# Side-chain swaps in a minibinder against an SDR family oxidoreductase

This site on an SDR family NAD(P)-dependent oxidoreductase poses a mixed chemical problem. A β-strand offers backbone groups for hydrogen bonding, the helices beside it present largely nonpolar surfaces, and charged residues lie around the margins. A binder has to pair with the strand while fitting its side chains to this uneven ground.

Target sequence: MSTSPPASRPTRWLTPWPPAGRDRCPGHNAGVNLPGLPHEVPDDIVDMTLDGNVKGELYGCRAVVPHMLATGGGSIVNISSVNGLVSEPFLTVYSASKGASVMLTKGVALEYVKQGIRCNVIRPGWVDTPVNHAHAELLGGLDHVYDTIDSFQPIRRPGQPRESANVALFLASDEASFMTGSVVAVDGGMTSQ

Starting binder, 83 residues: PRRRQTVVNDPDAAHPVVADRDGTVTVLDDDGNVVGTAVLRDDDPDEVDRTVTLDDGEEVVVRMFRRDDVRVAFAFADPDALA

Structure prediction before any mutation:
């Protein structure tokens, strides 16, 4: 015989844990968006989110900066999120990690500008990616996100990976030679409202 | 002229990726070690996917983009979501 769970039990999580995967991010790859209320999110999910989204991004910069110094410069394009500017319910840890991406970008840009390294960050909106498709299953399914996208993304459709890539290509090119430490929204108007 | 490296560093993707102007694309782990490579050849389309088997046996899809002599790339661990 079963009894009703107590009202304070964390069964109100929007997200079941993804299946087990790599050690850094079990069942999900780096940059996982794992929803949860701040007082209910498990410590290991906090750690995975910060390790993946903050430390992972720093380590990517660390890996390439010595090579760029040796070859006279380069361009680093970091990927944040609209959630690096505005938060959303249940995305407190994720949003904190994407905000850190913005400040990490500005720091790297300032430290290496004299050595010819530019560092800029893109804040994408909702884009058709494996991460967002997986996230959509926790929010009522991909069809539900597409049915409601007009209410949160003014351009009224998801972005495509090529659209974010076009901005990254520009930031990587000499056409962006005066841009470093820049934070570029690529969000279909989501954070302009 | 010197080769210039472009890093696309997307923590929502499976792995950070380094794209060089010579078409070499390098997949990194969290410690910055090279764990896989792909090549965007001159005769490839300006947008192409490659499945790369990493050193530990994990398969990722590297989606590569080109414009002129500039390259960027993204690595995704869930190939079923890319259908």
């Amino acid at each position: 015989m079963s009894t009703s769970p107590p009202a304070s039990r964390p069964t109100r999580w929007l997200t079941p844990w993804p299946p087990a995967g790599r050690d850094r991010c079990p069942g999900h790859n780096a940059g996982v968006n794992l929803p949860g209320l701040p007082h209910e999110v498990p410590d290991d999910i906090v750690d995975m989110t910060l390790d993946g989204n903050v430390k992972g991004e720093l380590y990517g910069c660390r890996a390439v900066v010595p090579h760029m110094l040796a070859t006279g410069g380069g361009s680093i394009v970091n990927i944040s999120s609209v959630n690096g500017l505005v938060s959303e319910p249940f995305l407190t840890v994720y949003s904190a990690s994407k905000g850190a991406s913005v400040m990490l970008t500005k720091g790297v840009a300032l430290e290496y500008v004299k050595q010819g390294i530019r560092c800029n960050v893109i804040r994408p909106g909702w884009v058709d990616t494996p991460v967002n498709h997986a996230h959509a299953e926790l929010l009522g399914g991909l069809d539900h996100v597409y049915d409601t996208i007009d209410s949160f993304q003014p351009i009224r459709r998801p972005g495509q990976p090529r659209e974010s890539a076009n901005v990254a290509l520009f930031l990587a090119s000499d056409e962006a030679s005066f841009m470093t430490g820049s934070v570029v929204a690529v969000d279909g108007g989501m954070t302009s409202q | 002229p010197r080769r210039r490296q472009t890093v696309v560093n997307d923590p929502d993707a499976a792995h950070p990726v380094v794209a060089d102007r010579d078409g070499t694309v390098t997949v990194l782990d969290d410690d910055g070690n090279v764990v896989g490579t792909a090549v965007l050849r001159d005769d490839d389309p300006d947008e192409v996917d490659r499945t790369v088997t990493l050193d530990d046996g994990e398969e990722v899809v590297v989606r590569m983009f080109r414009r002129d002599d500039v390259r960027v790339a993204f690595a995704f661990a869930d190939p079923d979501a890319l259908a």

Nothing here is measured in a laboratory: every structure and every effect is computed.

At the start, the binder's first strand and the loop after it pair with the backbone of target S75, V77 and I79. Its sixth and seventh strands cover the target helix that carries R162, A165 and L169.

## 1. V to I at position 72

Swapping V to I at position 72, in the binder's seventh strand, gives a predicted gain. Valine rests on target A168 and L169, whereas isoleucine, one carbon larger, meets A165 and L169. The binder also shifts, bringing its Q5 into a hydrogen bond with target T71 and its L28 against target H67, while its D12 loses a salt bridge to target K98. The benefit may come from the local fit or from this wider reseating. The variant becomes the running best.

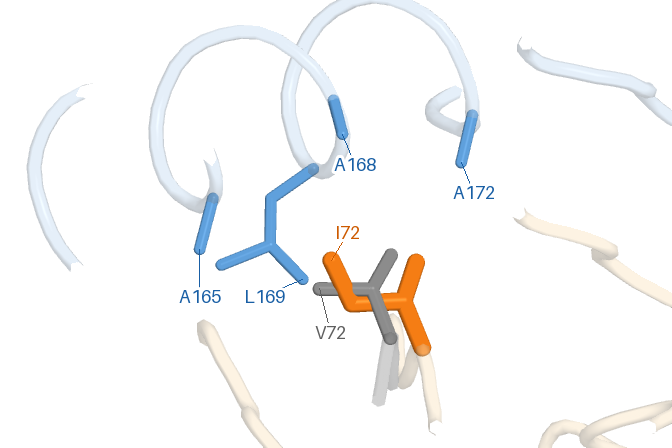
V to I at position 72, with the old side chain in gray, the new one in orange and target A165, A168, L169 and A172 in blue. In every panel, a dashed line is a polar contact in that particular model; a bond that most other predictions lack is treated as absent in the text.

## 2. V to F at position 8

Computed binding goes down with V to F at position 8, in the first strand. Valine touches target I79, and the aromatic ring additionally reaches V77, I122 and A168. However, the binder moves, and its N9 loses a backbone hydrogen bond to target I79. The ring may win its extra contacts by displacing the strand, and valine is retained.

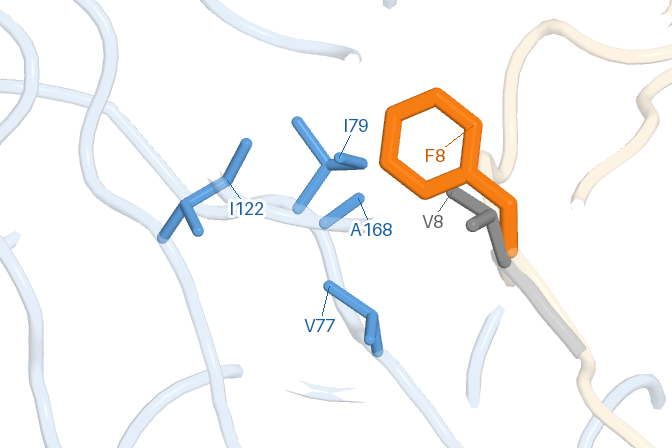
V to F at position 8, with target V77, I79, I122 and A168.

## 3. Q to L at position 5

Q to L at position 5, also in the first strand, leaves predicted binding about the same. Glutamine hydrogen-bonds to target T71 and the backbone of M68. Leucine cannot make those bonds, but it still lies against both residues, adds target H67 and preserves the backbone pairing with S75. Nonpolar contact plausibly offsets the lost polar bonds. The running best keeps glutamine.

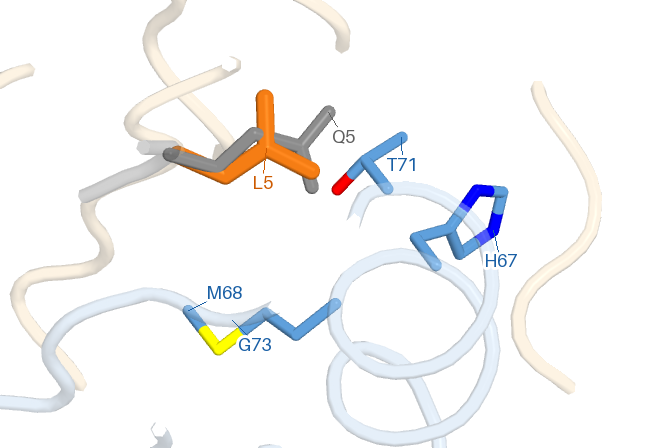
Q to L at position 5, with target H67, M68, T71 and G73.

## 4. F to N at position 65

In the sixth strand, F to N at position 65 is predicted to impair binding. Phenylalanine spans target R162 and A165, while the small, polar asparagine reaches only A165. An arginine has a hydrocarbon stem that nonpolar side chains can lean on, so losing the R162 contact is a reasonable explanation. The swap is dropped.

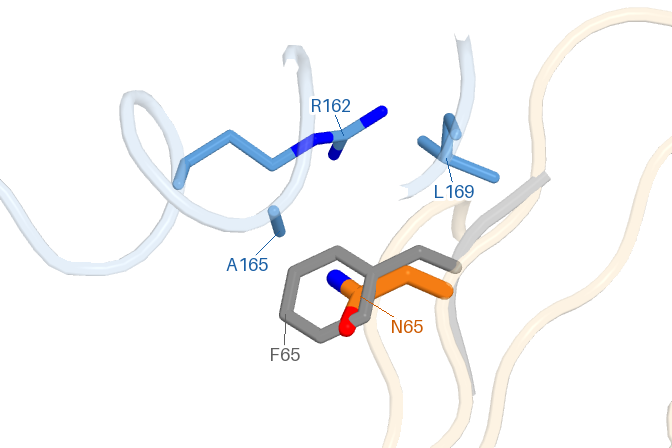
F to N at position 65, with target R162, A165 and L169.

## 5. R to W at position 21

Computed binding holds steady after R to W at position 21, in a binder loop. A salt bridge to target D174 gives way to contact between tryptophan and target S173, and the binder resettles. The bridge is either of little value or balanced by the new contact. Arginine stays.

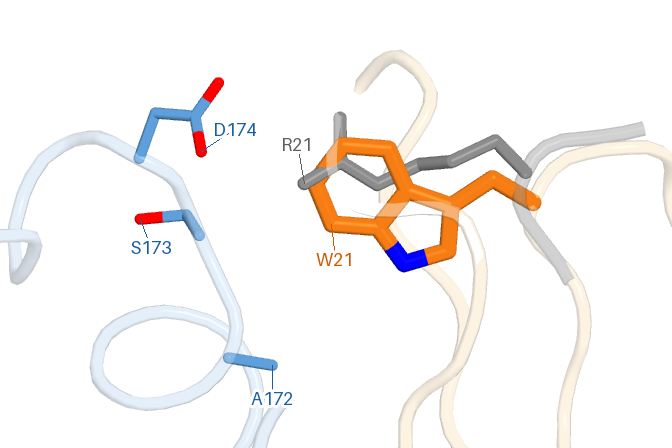
R to W at position 21, with target A172, S173 and D174.

## 6. R to P at position 2

R to P at position 2, in the binder's N-terminal loop, has no clear predicted effect. Arginine donates a hydrogen bond to the backbone of target G72, whereas proline, in a shifted pose, only grazes target T71. That bond appears dispensable, and the running best is unchanged.

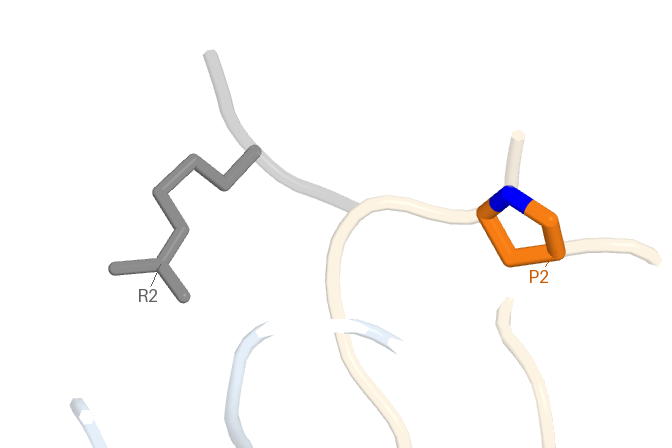
R to P at position 2, with the old binder laid onto the new pose and no target residue near enough to draw.

## 7. I to L at position 72

A predicted loss follows I to L at position 72, in the seventh strand. The pose changes, and leucine trades target A165 for A168 while keeping L169, the same pattern that valine shows. Since leucine and isoleucine are equal in size, shape seems to matter more than bulk against this helix. Isoleucine is kept.

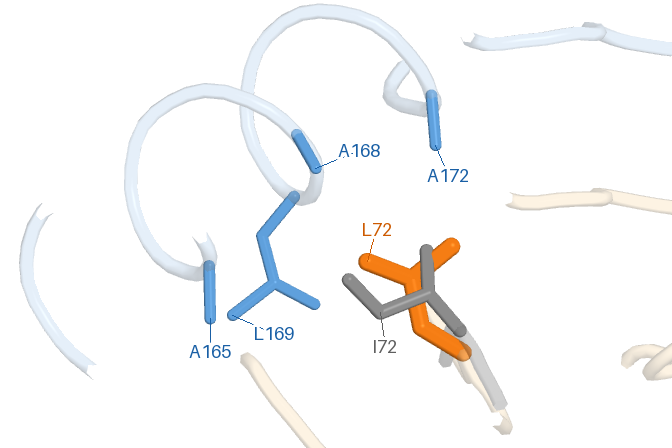
I to L at position 72, with target A165, A168, L169 and A172.

## 8. E to D at position 59

With E to D at position 59, in the sixth strand, computed binding is essentially unchanged. The pose shifts, but neither residue holds a lasting contact with the target. Shortening such a side chain while conserving its charge probably alters little at the interface. Glutamate remains.

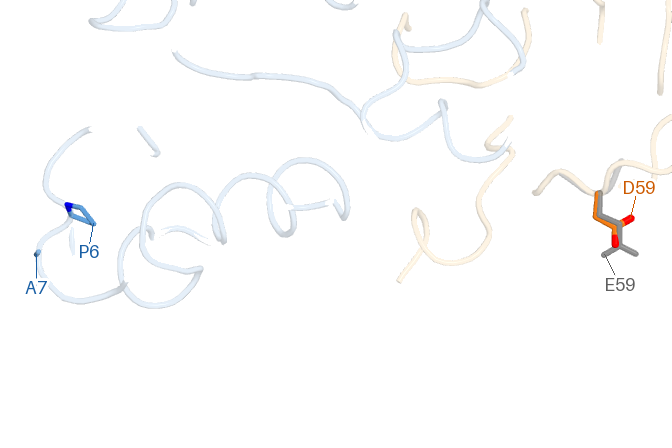
E to D at position 59, with target P6 and A7.

## 9. T to R at position 6

T to R at position 6, in the first strand, brings a large predicted loss. Threonine sits against target A172. Arginine keeps that contact and adds both a hydrogen bond to the A172 backbone and a salt bridge to target D174. Yet the binder is displaced: its Q5 loses its bond and packing with target T71, and its V70 leaves target A172. Accommodating a long, charged side chain here apparently costs more than the new bonds return. The swap is discarded.

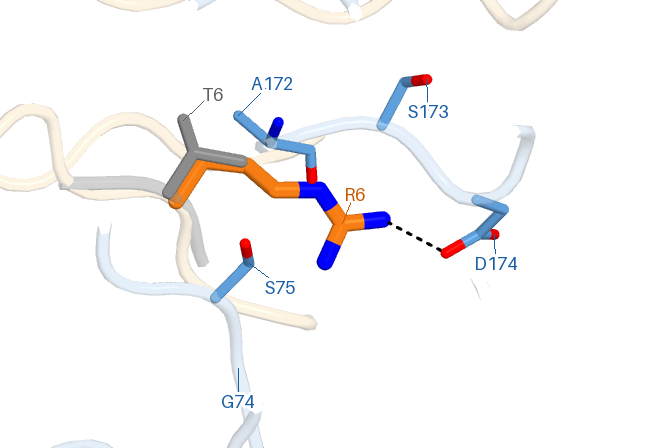
T to R at position 6, with target G74, S75, A172, S173 and D174.

## 10. R to Q at position 2

Predicted binding stays level with R to Q at position 2, in the N-terminal loop. The binder shifts, the hydrogen bond to the target G72 backbone disappears, and glutamine merely brushes target T71 and G72. Together with the proline trial, this suggests a tolerant position. The running best keeps arginine.

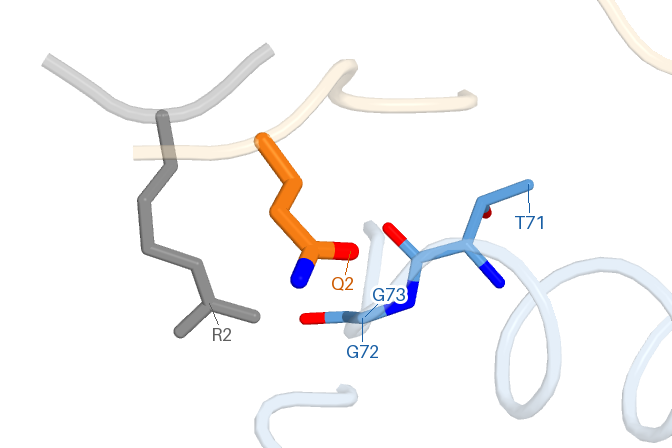
R to Q at position 2, with target T71, G72 and G73.

## 11. V to Y at position 7

V to Y at position 7, in the first strand, is predicted to improve binding. Valine contacts target V64, M68 and I76. Tyrosine exchanges M68 for G60 and maintains the backbone pairing with target S75 and V77. Glycine has no side chain, so G60 may leave a hollow on the helix that a ring can fill.

As the pose adjusts, binder R21 gains a hydrogen bond to the target A172 backbone. Binder N9 loses its contact with target G60 and its backbone bond to I79, and binder P11 leaves target N53. The I79 bond is also lost in trial 2, so its loss alone does not decide an outcome. Tyrosine joins the running best.

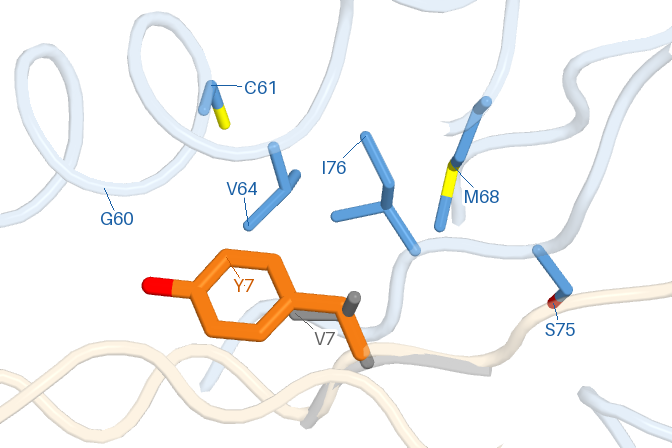
V to Y at position 7, with target G60, C61, V64, M68, S75 and I76.

## 12. A to Q at position 13

A to Q at position 13, in the loop after the first strand, makes no appreciable difference to computed binding. Neither side chain engages the target steadily. The binder moves and its P16 parts from target A63, at no evident cost. The swap is not carried forward.

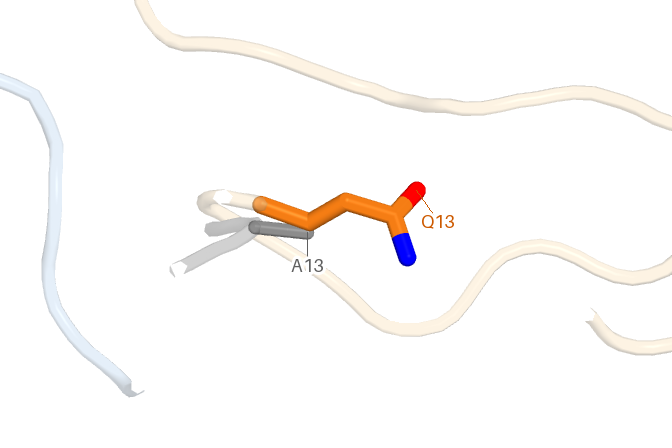
A to Q at position 13, with no target residue close enough to be shown.

## 13. Q to H at position 5

The first-strand swap Q to H at position 5 results in a predicted loss. Histidine retains glutamine's contacts with target M68, T71 and S75, including the hydrogen bonds, and adds H67. Elsewhere, binder N9 regains its backbone bond to target I79, while binder R21 loses its bond to target A172. These contacts do not clearly explain the result, and glutamine stays.

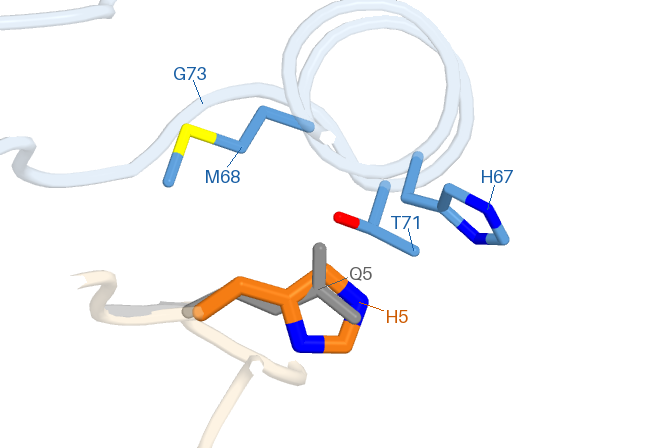
Q to H at position 5, with target H67, M68, T71 and G73.

## 14. D to E at positions 46 and 78

Two loop swaps, D to E at position 46 and D to E at position 78, together leave computed binding much as it is. Binder D46 scarcely reaches target R162, whereas the longer E46 forms a salt bridge with it and also hydrogen-bonds to it through the binder backbone. Position 78 has no stable target contact in either form, and binder N9 recovers its bond to target I79. The new polar bonds may only repay the cost of shedding water. Neither swap is kept.

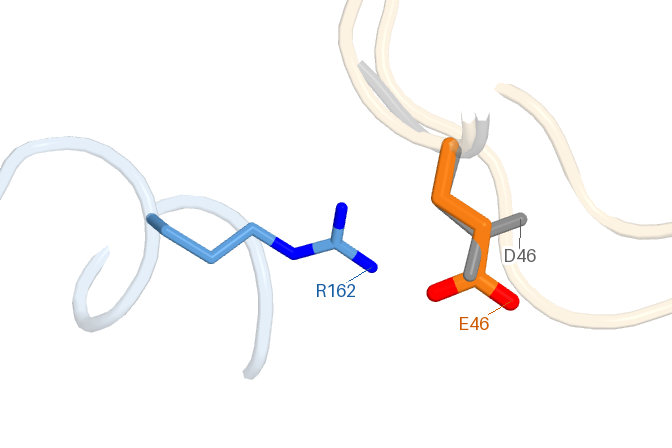
D to E at position 46, with target R162.

## 15. A to V at position 14 and F to L at position 65

Computed binding goes up when A to V at position 14, in a loop, is combined with F to L at position 65, in the sixth strand. Position 14 makes no persistent target contact before or after. Leucine at 65 releases target A165 but holds R162, the reverse of asparagine in trial 4, which fits the idea that nonpolar contact with R162 is useful.

The binder also reseats: its Q5 meets target H67, its P16 meets target G60, and its V8 exchanges target I79 for A168. Neither swap is tested alone, so the gain cannot be assigned to either. Both enter the running best.

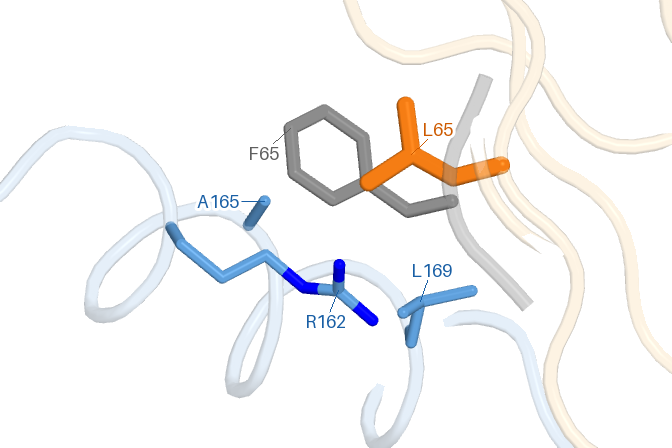
F to L at position 65, with target R162, A165 and L169.

## 16. T to R at position 6 and Y to K at position 7

Pairing T to R at position 6 with Y to K at position 7 sends computed binding sharply down. In the running best, these first-strand residues lie against target A172 and against target G60, V64 and I76, respectively. The variant cannot be placed reliably on the target, so its contacts are unknown. Lysine would bring a charge to a nonpolar patch, but arginine at 6 already causes a large predicted loss in trial 9, leaving lysine's share uncertain. Both swaps are rejected.

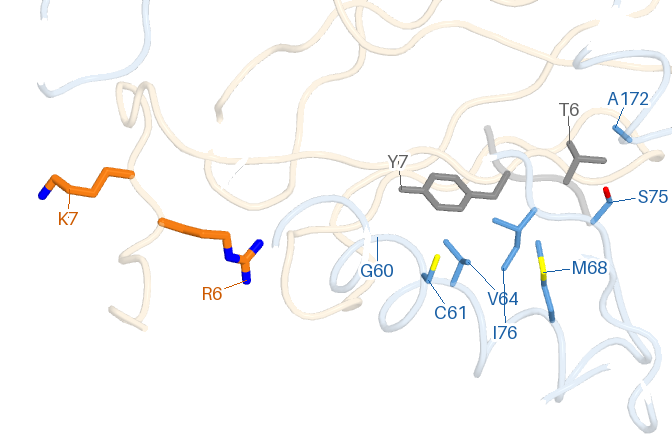
T to R at position 6 and Y to K at position 7, laid onto the earlier design's pose, with target residues including G60, V64, I76 and A172.

## 17. R to Y at position 3

R to Y at position 3, in the N-terminal loop, is predicted to impair binding. Arginine leans on target T71, while tyrosine finds no steady partner. In the altered pose, binder R4 loses its salt bridge to target D174 and binder L28 leaves target A63, although binder V70 gains target L169. The loss may reflect these distributed changes as much as the local one. Arginine is retained.

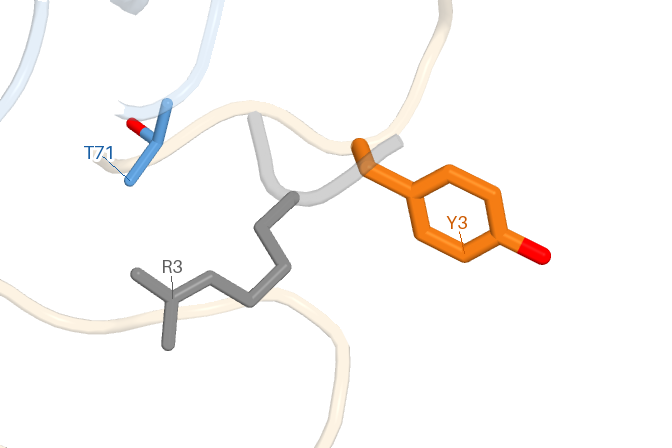
R to Y at position 3, with target T71.

## The final design

The best design overall comes from trial 15. It carries V to Y at position 7, A to V at position 14, F to L at position 65 and V to I at position 72. Its predicted gain over the start is large, and its interface is modelled with confidence.

Final binder: PRRRQTYVNDPDAVHPVVADRDGTVTVLDDDGNVVGTAVLRDDDPDEVDRTVTLDDGEEVVVRMLRRDDVRIAFAFADPDALA

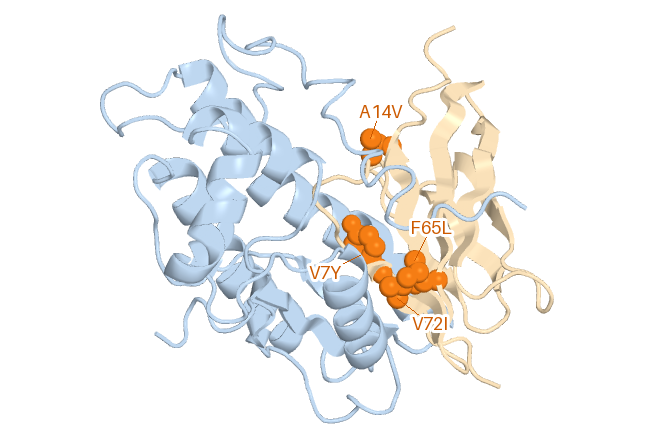
The whole final complex, with the target in pale blue, the binder in pale orange and side chains that differ from the start as orange spheres.

## What this target wants from a binder

The predictions favor an interface built on binder positions 5 to 9, paired with the backbone of target S75 and V77. Within that stretch they favor an aromatic tyrosine at 7, against target G60, V64 and I76, flanked by compact threonine at 6 and valine at 8. Glutamine and leucine serve about equally at binder position 5.

Along the target helix from R162 to A172, the preferred binder residues are nonpolar: isoleucine at 72 over valine or leucine, and a side chain at 65 that reaches target R162. The best design uses leucine there, tested only together with valine at 14. The swaps tried at binder positions 2, 13, 21, 46, 59 and 78 make little predicted difference, even when they create or remove a salt bridge.

The predictions disfavor arginine at binder position 6 most strongly, alone or with lysine at 7. They also disfavor tyrosine at 3, histidine at 5, phenylalanine at 8 and asparagine at 65. Several of these add local contacts, so a new side chain is best judged by how the whole modelled interface settles around it.